The starting design is an 86-residue minibinder against a PqqD family protein from Armatimonadota. It lays a short strand alongside a strand of the target, with a helix and neighbouring loops covering the surface to either side.

Target sequence: MRTKSGFVLREVGEGTVLVPTGERVVDMNGMVILNDTAKFIWERLDGSRSAQSIAAELEETFEVTTDQASEDVTDFLAELERLGMLETEDAAD

Starting binder sequence: SPLDYPKPPGGPQLIYVNMDGLSEEALERLLRVGIRLNRKLDRIARAARAAGLKPKEDPEVQKKFEAAREAARKEVEKILEEDAAQ

Backbone model:
């Protein structure tokens, strides 16, 4: 699973912001603020990990239960899909 | 509203910030408001989980989320009002 290209993570004060670049600037017309959990998942959506693998890492890093970690990853992926920020599986492979 | 406030928090969160029609100063201020809101919602959710509650379902936790969102809305309204006056 992999995020679309054209986003750059920037630290702004104590927060993390996804800044669109290239054609994403036209598509998004804005920026996206991520919390620590969201940043953690985003950084791992690089085509090398399953959702289940990311959830396991989330559980190890943040004090959350197995069920909570799975739900967190699922919910975040659904939100990224809604925003058009995920590569389609065909394009990612 | 230039901020798309988060859905019921309890994990990863995104806040979309619309940049149309804003000065760079107003945009920077909006980003700071959004970052502070994100961190406050995360603290509330973590505290609720540590207490054995489900943040998405607990009425008292939901009241805390809404209070934080309302405070952020007031800050945003002030930023937009001041930006329009320039």
């Amino acid at each position: 699973m992999r995020t679309k290209s054209g986003f750059v993570l920037r630290e702004v004060g104590e927060g993390t912001v996804l800044v669109p670049t290239g054609e994403r600037v036209v598509d998004m017309n804005g920026m996206v603020i991520l919390n620590d959990t969201a940043k953690f998942i985003w950084e791992r959506l690089d085509g090398s990990r399953s959702a289940q693998s990311i959830a396991a890492e989330l559980e190890e890093t943040f004090e959350v239960t197995t069920d909570q970690a799975s739900e967190d990853v699922t919910d975040f992926l659904a939100e990224l899909e809604r925003l058009g920020m995920l590569e389609t599986e065909d394009a990612a492979d | 509203s230039p901020l798309d406030y988060p859905k019921p928090p309890g994990g990863p969160q995104l806040i979309y910030v619309n940049m149309d029609g804003l000065s760079e100063e107003a945009l920077e201020r909006l980003l700071r408001v959004g970052i502070r809101l994100n961190r406050k919602l995360d603290r509330i959710a973590r505290a609720a989980r540590a207490a054995g509650l489900k943040p998405k379902e607990d009425p008292e936790v939901q009241k805390k989320f809404e209070a934080a969102r309302e405070a952020a809305r007031k800050e945003v309204e002030k930023i937009l009002e001041e930006d329009a006056a320039q």

The binder's Gln13, Ile15, Val17 and Met19 form backbone hydrogen bonds with target Asn35, Ile33, Met31 and Asn29, respectively. Binder Pro12 and Leu14 rest against the target's helices, while Leu31 and Ile35 cover its strands. Binder Arg39, Arg49 and Lys56 pair with acidic side chains on the target.

All structures and changes in binding described here come from computation, not measurement. Each step alters the working design, meaning the best design so far. Residues belong to the binder unless marked as the target's.

We begin with Leu14→Asp and Ile15→Met in the strand. Leu14 lies against target Val32, Leu34, Phe76 and Glu79, and Ile15 pairs with the backbone of target Ile33. This variant's predicted binding is weaker than that of the starting design, and no reliable bound arrangement emerges. A carboxylate probably suits this mostly hydrophobic patch poorly, especially beside a glutamate, though the two replacements are not tested separately.

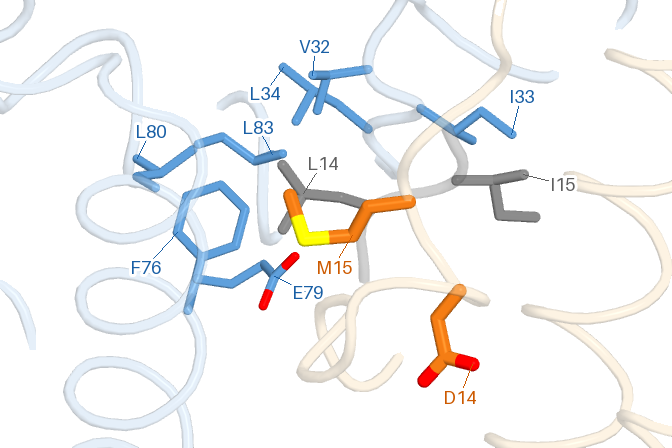
Leu14→Asp and Ile15→Met near target Val32, Ile33, Leu34 and Phe76, with old side chains gray, new ones orange and target residues blue. Throughout, dashed lines are the polar contacts of just the one model drawn; a bond that most other predictions lack is treated as absent in the text.

Next comes Asn18→Tyr, at a strand position that only grazes target Asn29 and Gly30. With tyrosine in place, modelled binding is about the same as for the working design, so Asn18 stays. The ring also just grazes these residues, although its neighbours gain some contacts. This side chain seems to contribute little to the interface.

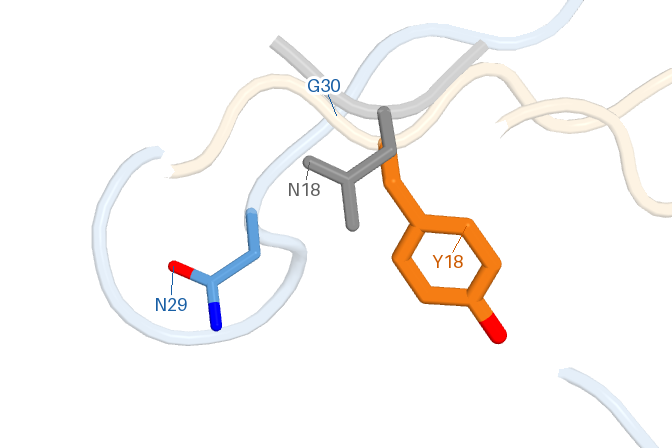
Asn18→Tyr beside target Asn29 and Gly30.

Ile35→Trp and Arg49→Leu both alter the helix. Ile35 sits on target Val12, Gly15 and Ile33, while Arg49 touches target Gln68 and forms a salt bridge with target Asp72. With this pair, computed binding comes out far weaker, and the binder cannot be placed with confidence. Tryptophan may be too bulky for its site, and leucine cannot form a salt bridge; either could account for the loss.

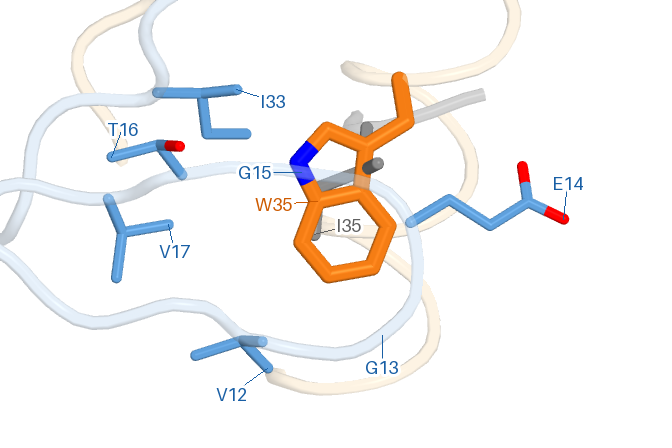
Ile35→Trp with target Val12, Gly15, Val17 and Ile33.

Three loop replacements follow: Gln13→Pro, Met19→Arg and Lys56→Pro. Gln13 hydrogen-bonds to target Asn35, Met19 lies on target Gly30 and Met31, and Lys56 pairs with target Glu71 and Asp75. For this variant, predicted affinity holds steady, and the working design is unchanged. Pro13, which has no backbone NH, loses the bonds to target Asn35, and Pro56 makes no lasting contact. Arg19 keeps the backbone bond to target Asn29. New contacts from Tyr16 to target Gly30 and Leu83 may offset the losses.

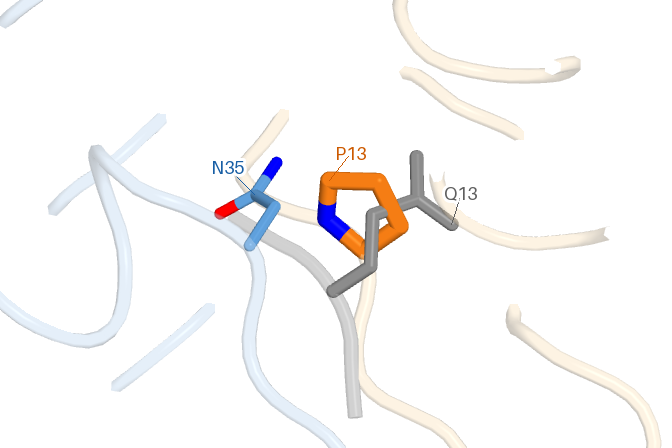
Gln13→Pro next to target Asn35.

The next step combines Gly11→Arg, Ile35→Leu and Arg46→Lys. The Gly11 backbone bonds to target Asn35, Ile35 covers target Val12, Gly15 and Ile33, and Arg46 brushes target Asp36 and Phe62. When this variant is assessed, its predicted binding is far weaker than that of the working design, with no dependable pose. The loop may need glycine's flexibility, or the helix site may need isoleucine's shape, but no single cause can be assigned.

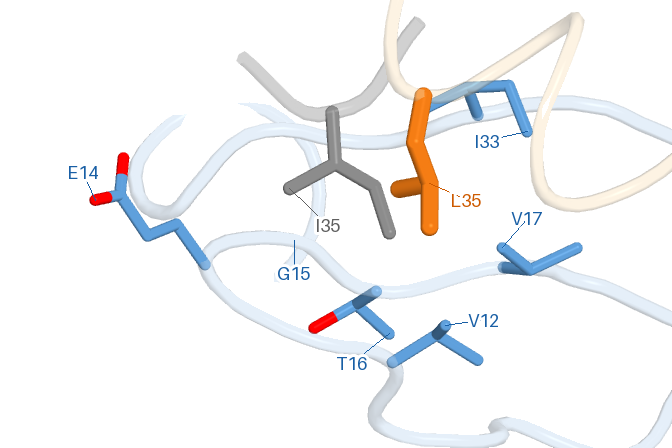
Ile35→Leu among target Val12, Gly15, Val17 and Ile33.

Leu14→Tyr changes the side chain facing target Val32, Leu34, Phe76 and Glu79. With it in place, binding is expected to be about the same, and leucine is retained. Tyrosine touches target Val32 and Leu83 and hydrogen-bonds to target Glu79, but gives up target Leu34 and Phe76. The exchange appears to be roughly even.

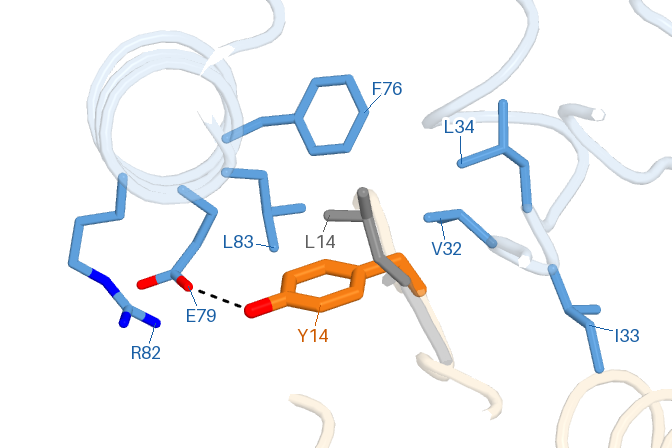
Leu14→Tyr with target Val32, Phe76, Glu79 and Leu83.

Now consider Leu14→Ala, Ile15→Glu and Asp42→Glu. Leu14 fills the patch around target Phe76, Ile15 pairs with target Ile33, and Asp42, in the helix, lightly meets target Asn35. With all three, modelled binding comes out far weaker, and the complex is no longer well defined. Plausibly alanine leaves the patch underfilled while Glu15 brings charge beside a hydrophobic residue, though their shares are unknown.

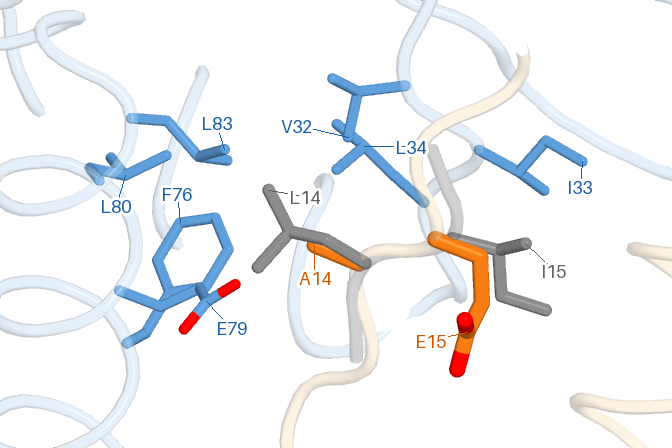
Leu14→Ala and Ile15→Glu near target Val32, Ile33, Leu34 and Phe76.

Asn38→Asp and Arg39→Asn change adjacent helix residues. Asn38 rests on target Asn35, and Arg39 holds target Glu14 through both a salt bridge and a hydrogen bond to its backbone. For this variant, predicted affinity declines sharply, leaving no trustworthy pose. The pair removes a positive charge and adds a negative one, which probably sits badly with an acidic target.

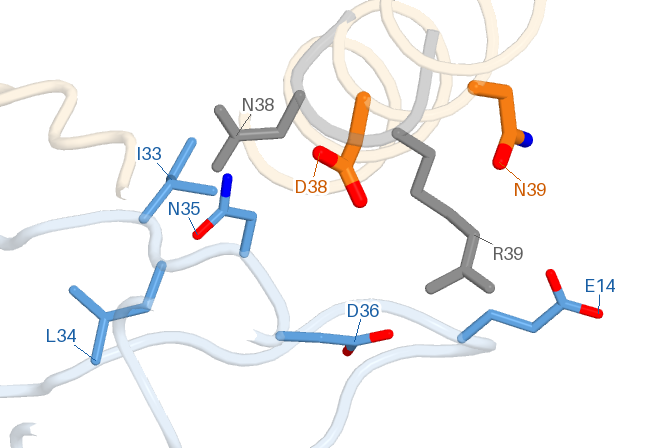
Asn38→Asp and Arg39→Asn with target Glu14, Asn35 and Asp36.

Asp20→Glu lengthens a loop side chain that hydrogen-bonds to target Asn29. Here the computed binding is stronger than that of the working design, so Glu20 is carried forward. The glutamate loses the hydrogen bond and only skims target Asn29. The contacts do not explain the gain.

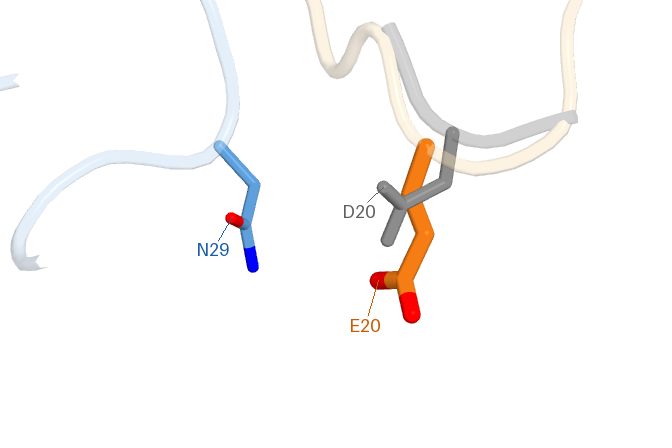
Asp20→Glu beside target Asn29.

Asn38→Lys replaces a helix residue that now lies against target Ile33 and Asn35. With lysine in place, predicted binding is far weaker than for the working design, and the binder's position becomes uncertain. A long, charged side chain may not fit so close to the target strand. The earlier variant containing Asp38 is also consistent with a preference for a compact, neutral residue.

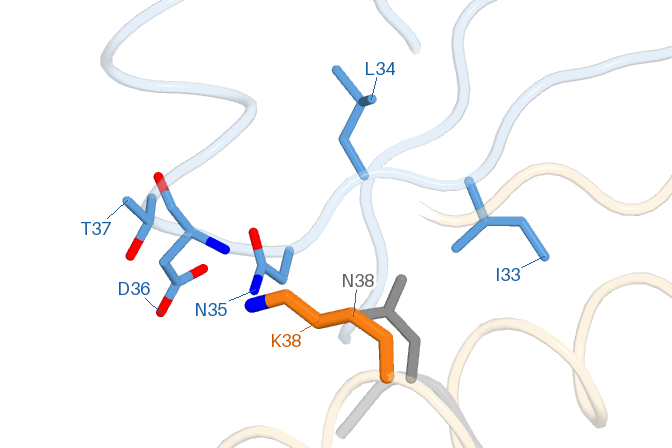
Asn38→Lys near target Ile33, Asn35 and Asp36, with the variant laid onto the earlier design's pose.

Tyr16→Trp alters a strand residue that lies on target Met28 and Gly30 and bonds to the backbone of target Asn29. With tryptophan, modelled binding comes out weaker. The new ring keeps both packing partners but not the hydrogen bond. Elsewhere, Asn38 leaves target Asn35 and Leu31 reaches target Val17. The larger ring may shift how the binder is seated.

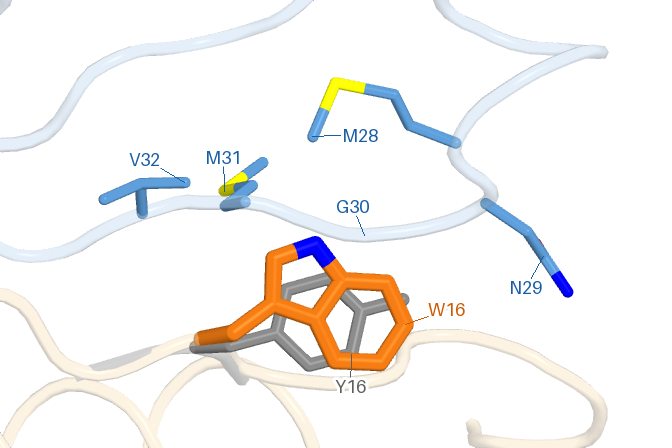
Tyr16→Trp with target Met28, Asn29 and Gly30.

Ile35→Glu returns to the helix position over target Val12, Gly15 and Ile33. For this variant, expected affinity falls steeply, and no convincing complex is found. Because this replacement stands alone, it shows directly that position 35 matters. The likely cost is stripping water from a carboxylate to set it on a nonpolar surface.

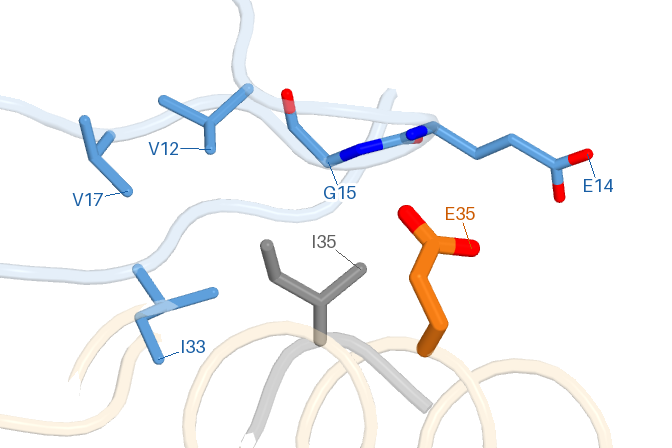
Ile35→Glu among target Val12, Glu14, Gly15 and Ile33.

Arg49→Lys swaps one basic residue for another where the helix meets target Gln68 and Asp72. The lysine variant's predicted binding is weaker than that of the working design. Lys49 only brushes target Val64 and Gln68, the salt bridge is gone, and Asn38 loses touch with target Asn35. Charge alone appears insufficient: arginine's reach and broad guanidinium group probably allow the pairing.

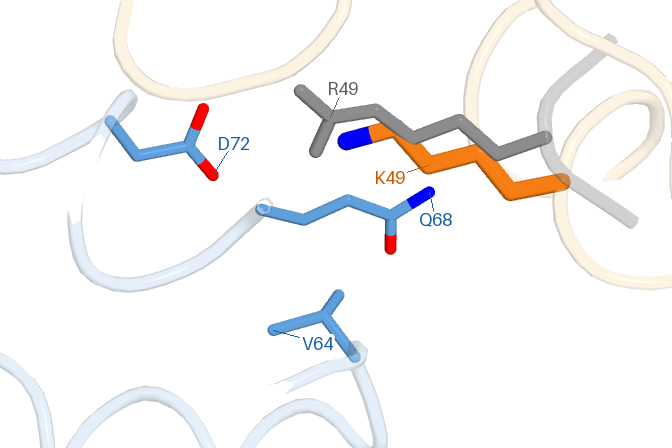
Arg49→Lys with target Val64, Gln68 and Asp72.

Leu14→Met and Tyr16→Phe lie on the same face of the strand. Leu14 currently touches target Val32, Phe76, Glu79 and Leu83, while Tyr16 contacts target Met28, Asn29 and Gly30. With both in place, computed binding is stronger, and this becomes the working design. Met14 adds target Leu34 and Leu80 while losing target Leu83. Phe16 keeps the ring's packing without the hydrogen bond, so that bond seems dispensable. A better hydrophobic fit at either position could explain the gain.

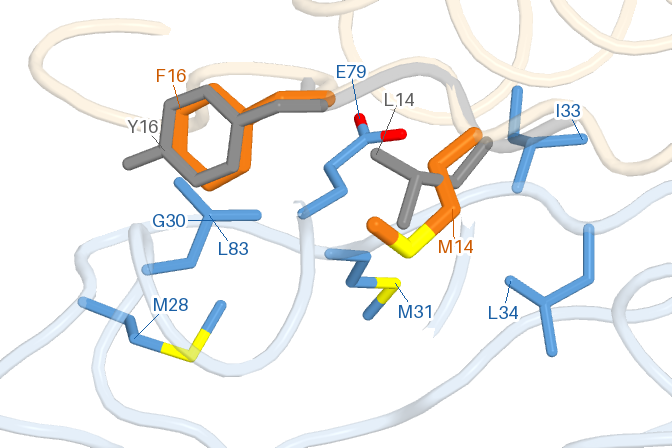
Leu14→Met and Tyr16→Phe near target Met28, Gly30, Leu34 and Leu83.

Next are Phe16→Tyr and Asn18→Phe. Phe16 rests on target Met28 and Gly30, and Asn18 grazes target Asn29 and Gly30. With these replacements, predicted binding comes out weaker. Tyr16 moves over to target Val32 and Leu83, Ile15 gains packing against target Ile33, and Phe18 remains peripheral. Since an aromatic residue at 18 was neutral earlier, the restored hydroxyl is the likelier cause, though it is not isolated here.

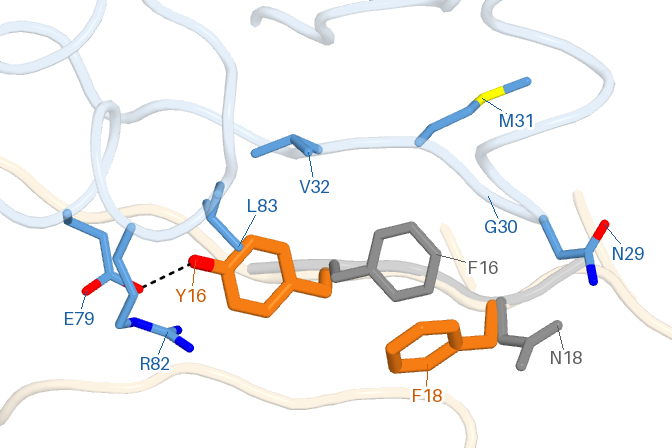
Phe16→Tyr and Asn18→Phe with target Asn29, Gly30, Val32 and Leu83.

Pro8→Lys changes a residue in the N-terminal loop that has no consistent contact with the target. For this variant, modelled affinity improves, and Lys8 joins the working design. The lysine comes near target Glu71 and Asp75 but hardly touches them. Longer-range attraction to this acidic patch may help, as may freeing the loop from proline's constraint.

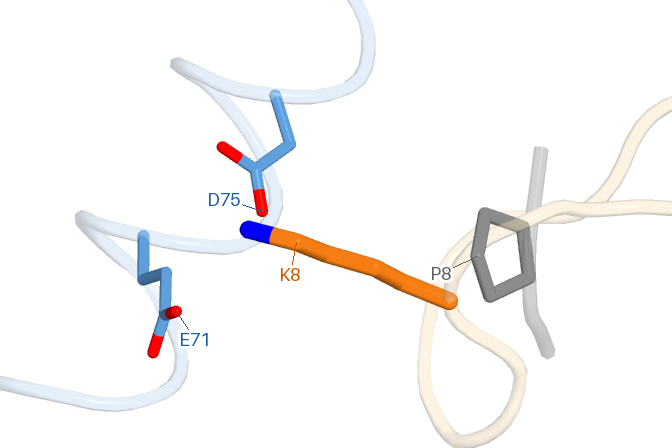
Pro8→Lys near target Glu71 and Asp75.

Met14→Leu comes with two helix replacements, Glu25→Lys and Leu30→Asn. Met14 contacts target Val32, Leu34, Phe76, Glu79 and Leu80, whereas the other two have no stable partner on the target. This variant's predicted binding is stronger than that of the working design, and all three are kept. Leu14 meets target Val32, Leu34, Phe76 and Leu83, Pro9 settles on target Phe62 and Val64, and Glu20 rests against target Asn29. Lys25 and Asn30 stay out of contact. The more positive net charge may help, but no one replacement can be credited.

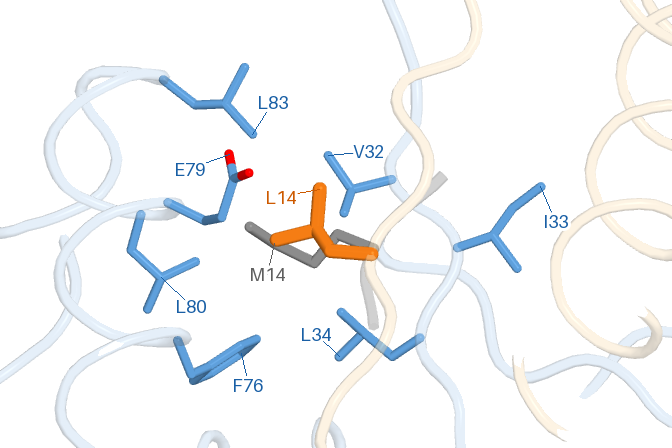
Met14→Leu among target Val32, Leu34, Phe76 and Leu83.

Pro6→Tyr alters another loop residue with no lasting target contact. With tyrosine in place, binding is expected to be weaker. The ring only skims target Glu79. Although some contacts appear elsewhere, Pro9 leaves target Phe62 and Val64, and Leu14 leaves target Leu83. Pro6 may therefore help indirectly, by shaping the loop.

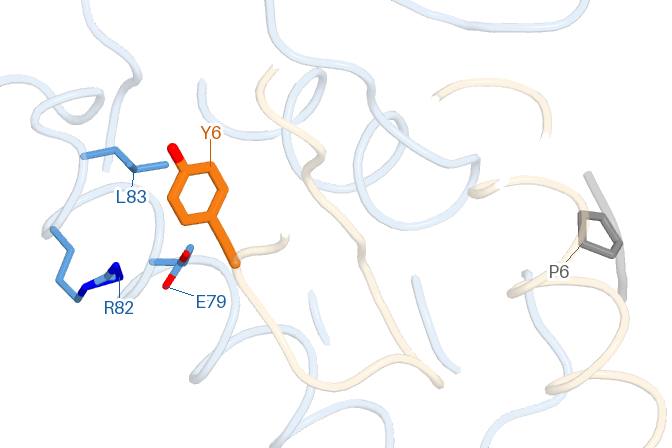
Pro6→Tyr near target Glu79, Arg82 and Leu83, with the old binder laid onto the new pose.

Ile15→Leu is paired with Glu20→Leu. Ile15 both bonds to and packs against target Ile33, and Glu20 lies on target Asn29. With the two leucines, computed binding comes out far weaker. Leu15 keeps its contacts, while Leu20 scarcely reaches target Asn29. Lys8 gains a salt bridge to target Asp75, but Pro9 loses its packing and Leu14 loses target Leu83. Leucine's lower strand propensity may contribute, yet the contacts do not readily explain so large a drop.

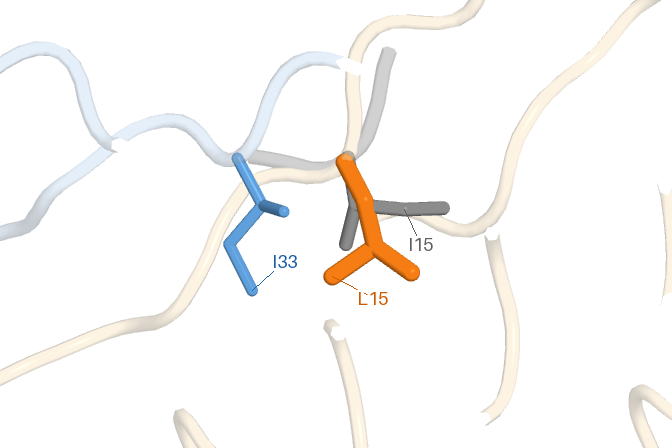
Ile15→Leu beside target Ile33.

The best design overall carries Pro8→Lys, Tyr16→Phe, Asp20→Glu, Glu25→Lys and Leu30→Asn, with position 14 back at leucine. Its predicted binding is far stronger than that of the starting design, and its interface is modelled with confidence.

Final binder sequence: SPLDYPKKPGGPQLIFVNMEGLSEKALERNLRVGIRLNRKLDRIARAARAAGLKPKEDPEVQKKFEAAREAARKEVEKILEEDAAQ

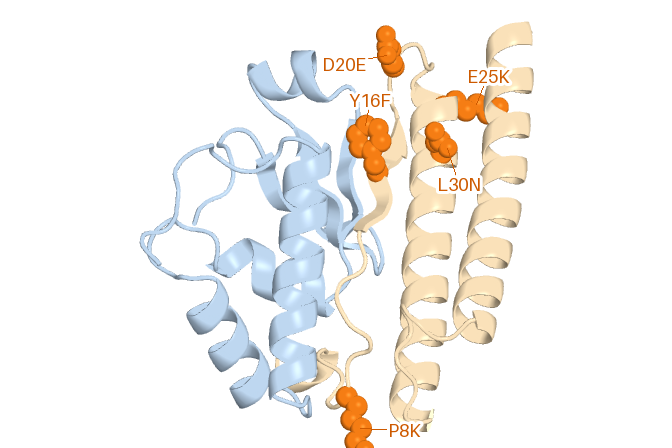
The whole final complex, with the target pale blue, the binder pale orange and side chains that differ from the start as orange spheres.

Against this target, the predictions favor a binder whose strand and flanking residues pair with the target backbone from Asn29 to Asn35, supported by hydrophobic side chains. Position 14 suits leucine or methionine against target Val32, Leu34 and Phe76, and tolerates tyrosine. Position 16 does best in designs with phenylalanine over target Met28 and Gly30. The best design also keeps isoleucine at 15 and 35 around target Ile33, along with Pro12, Val17 and Leu31, which are never varied.

Around that core, the predictions favor compact, neutral Asn38, glutamate at 20, and basic residues facing the target's acids: Arg49 at target Asp72, Lys8 near target Glu71 and Asp75, and probably Arg39 at target Glu14. They disfavor Glu35, Lys38, Trp16, Lys49 and Tyr6, each tested alone. On the less direct evidence of combined replacements, they also argue against a small or acidic residue at 14, tryptophan or leucine at 35, leucines at 15 and 20 together, and replacing Gly11 with arginine.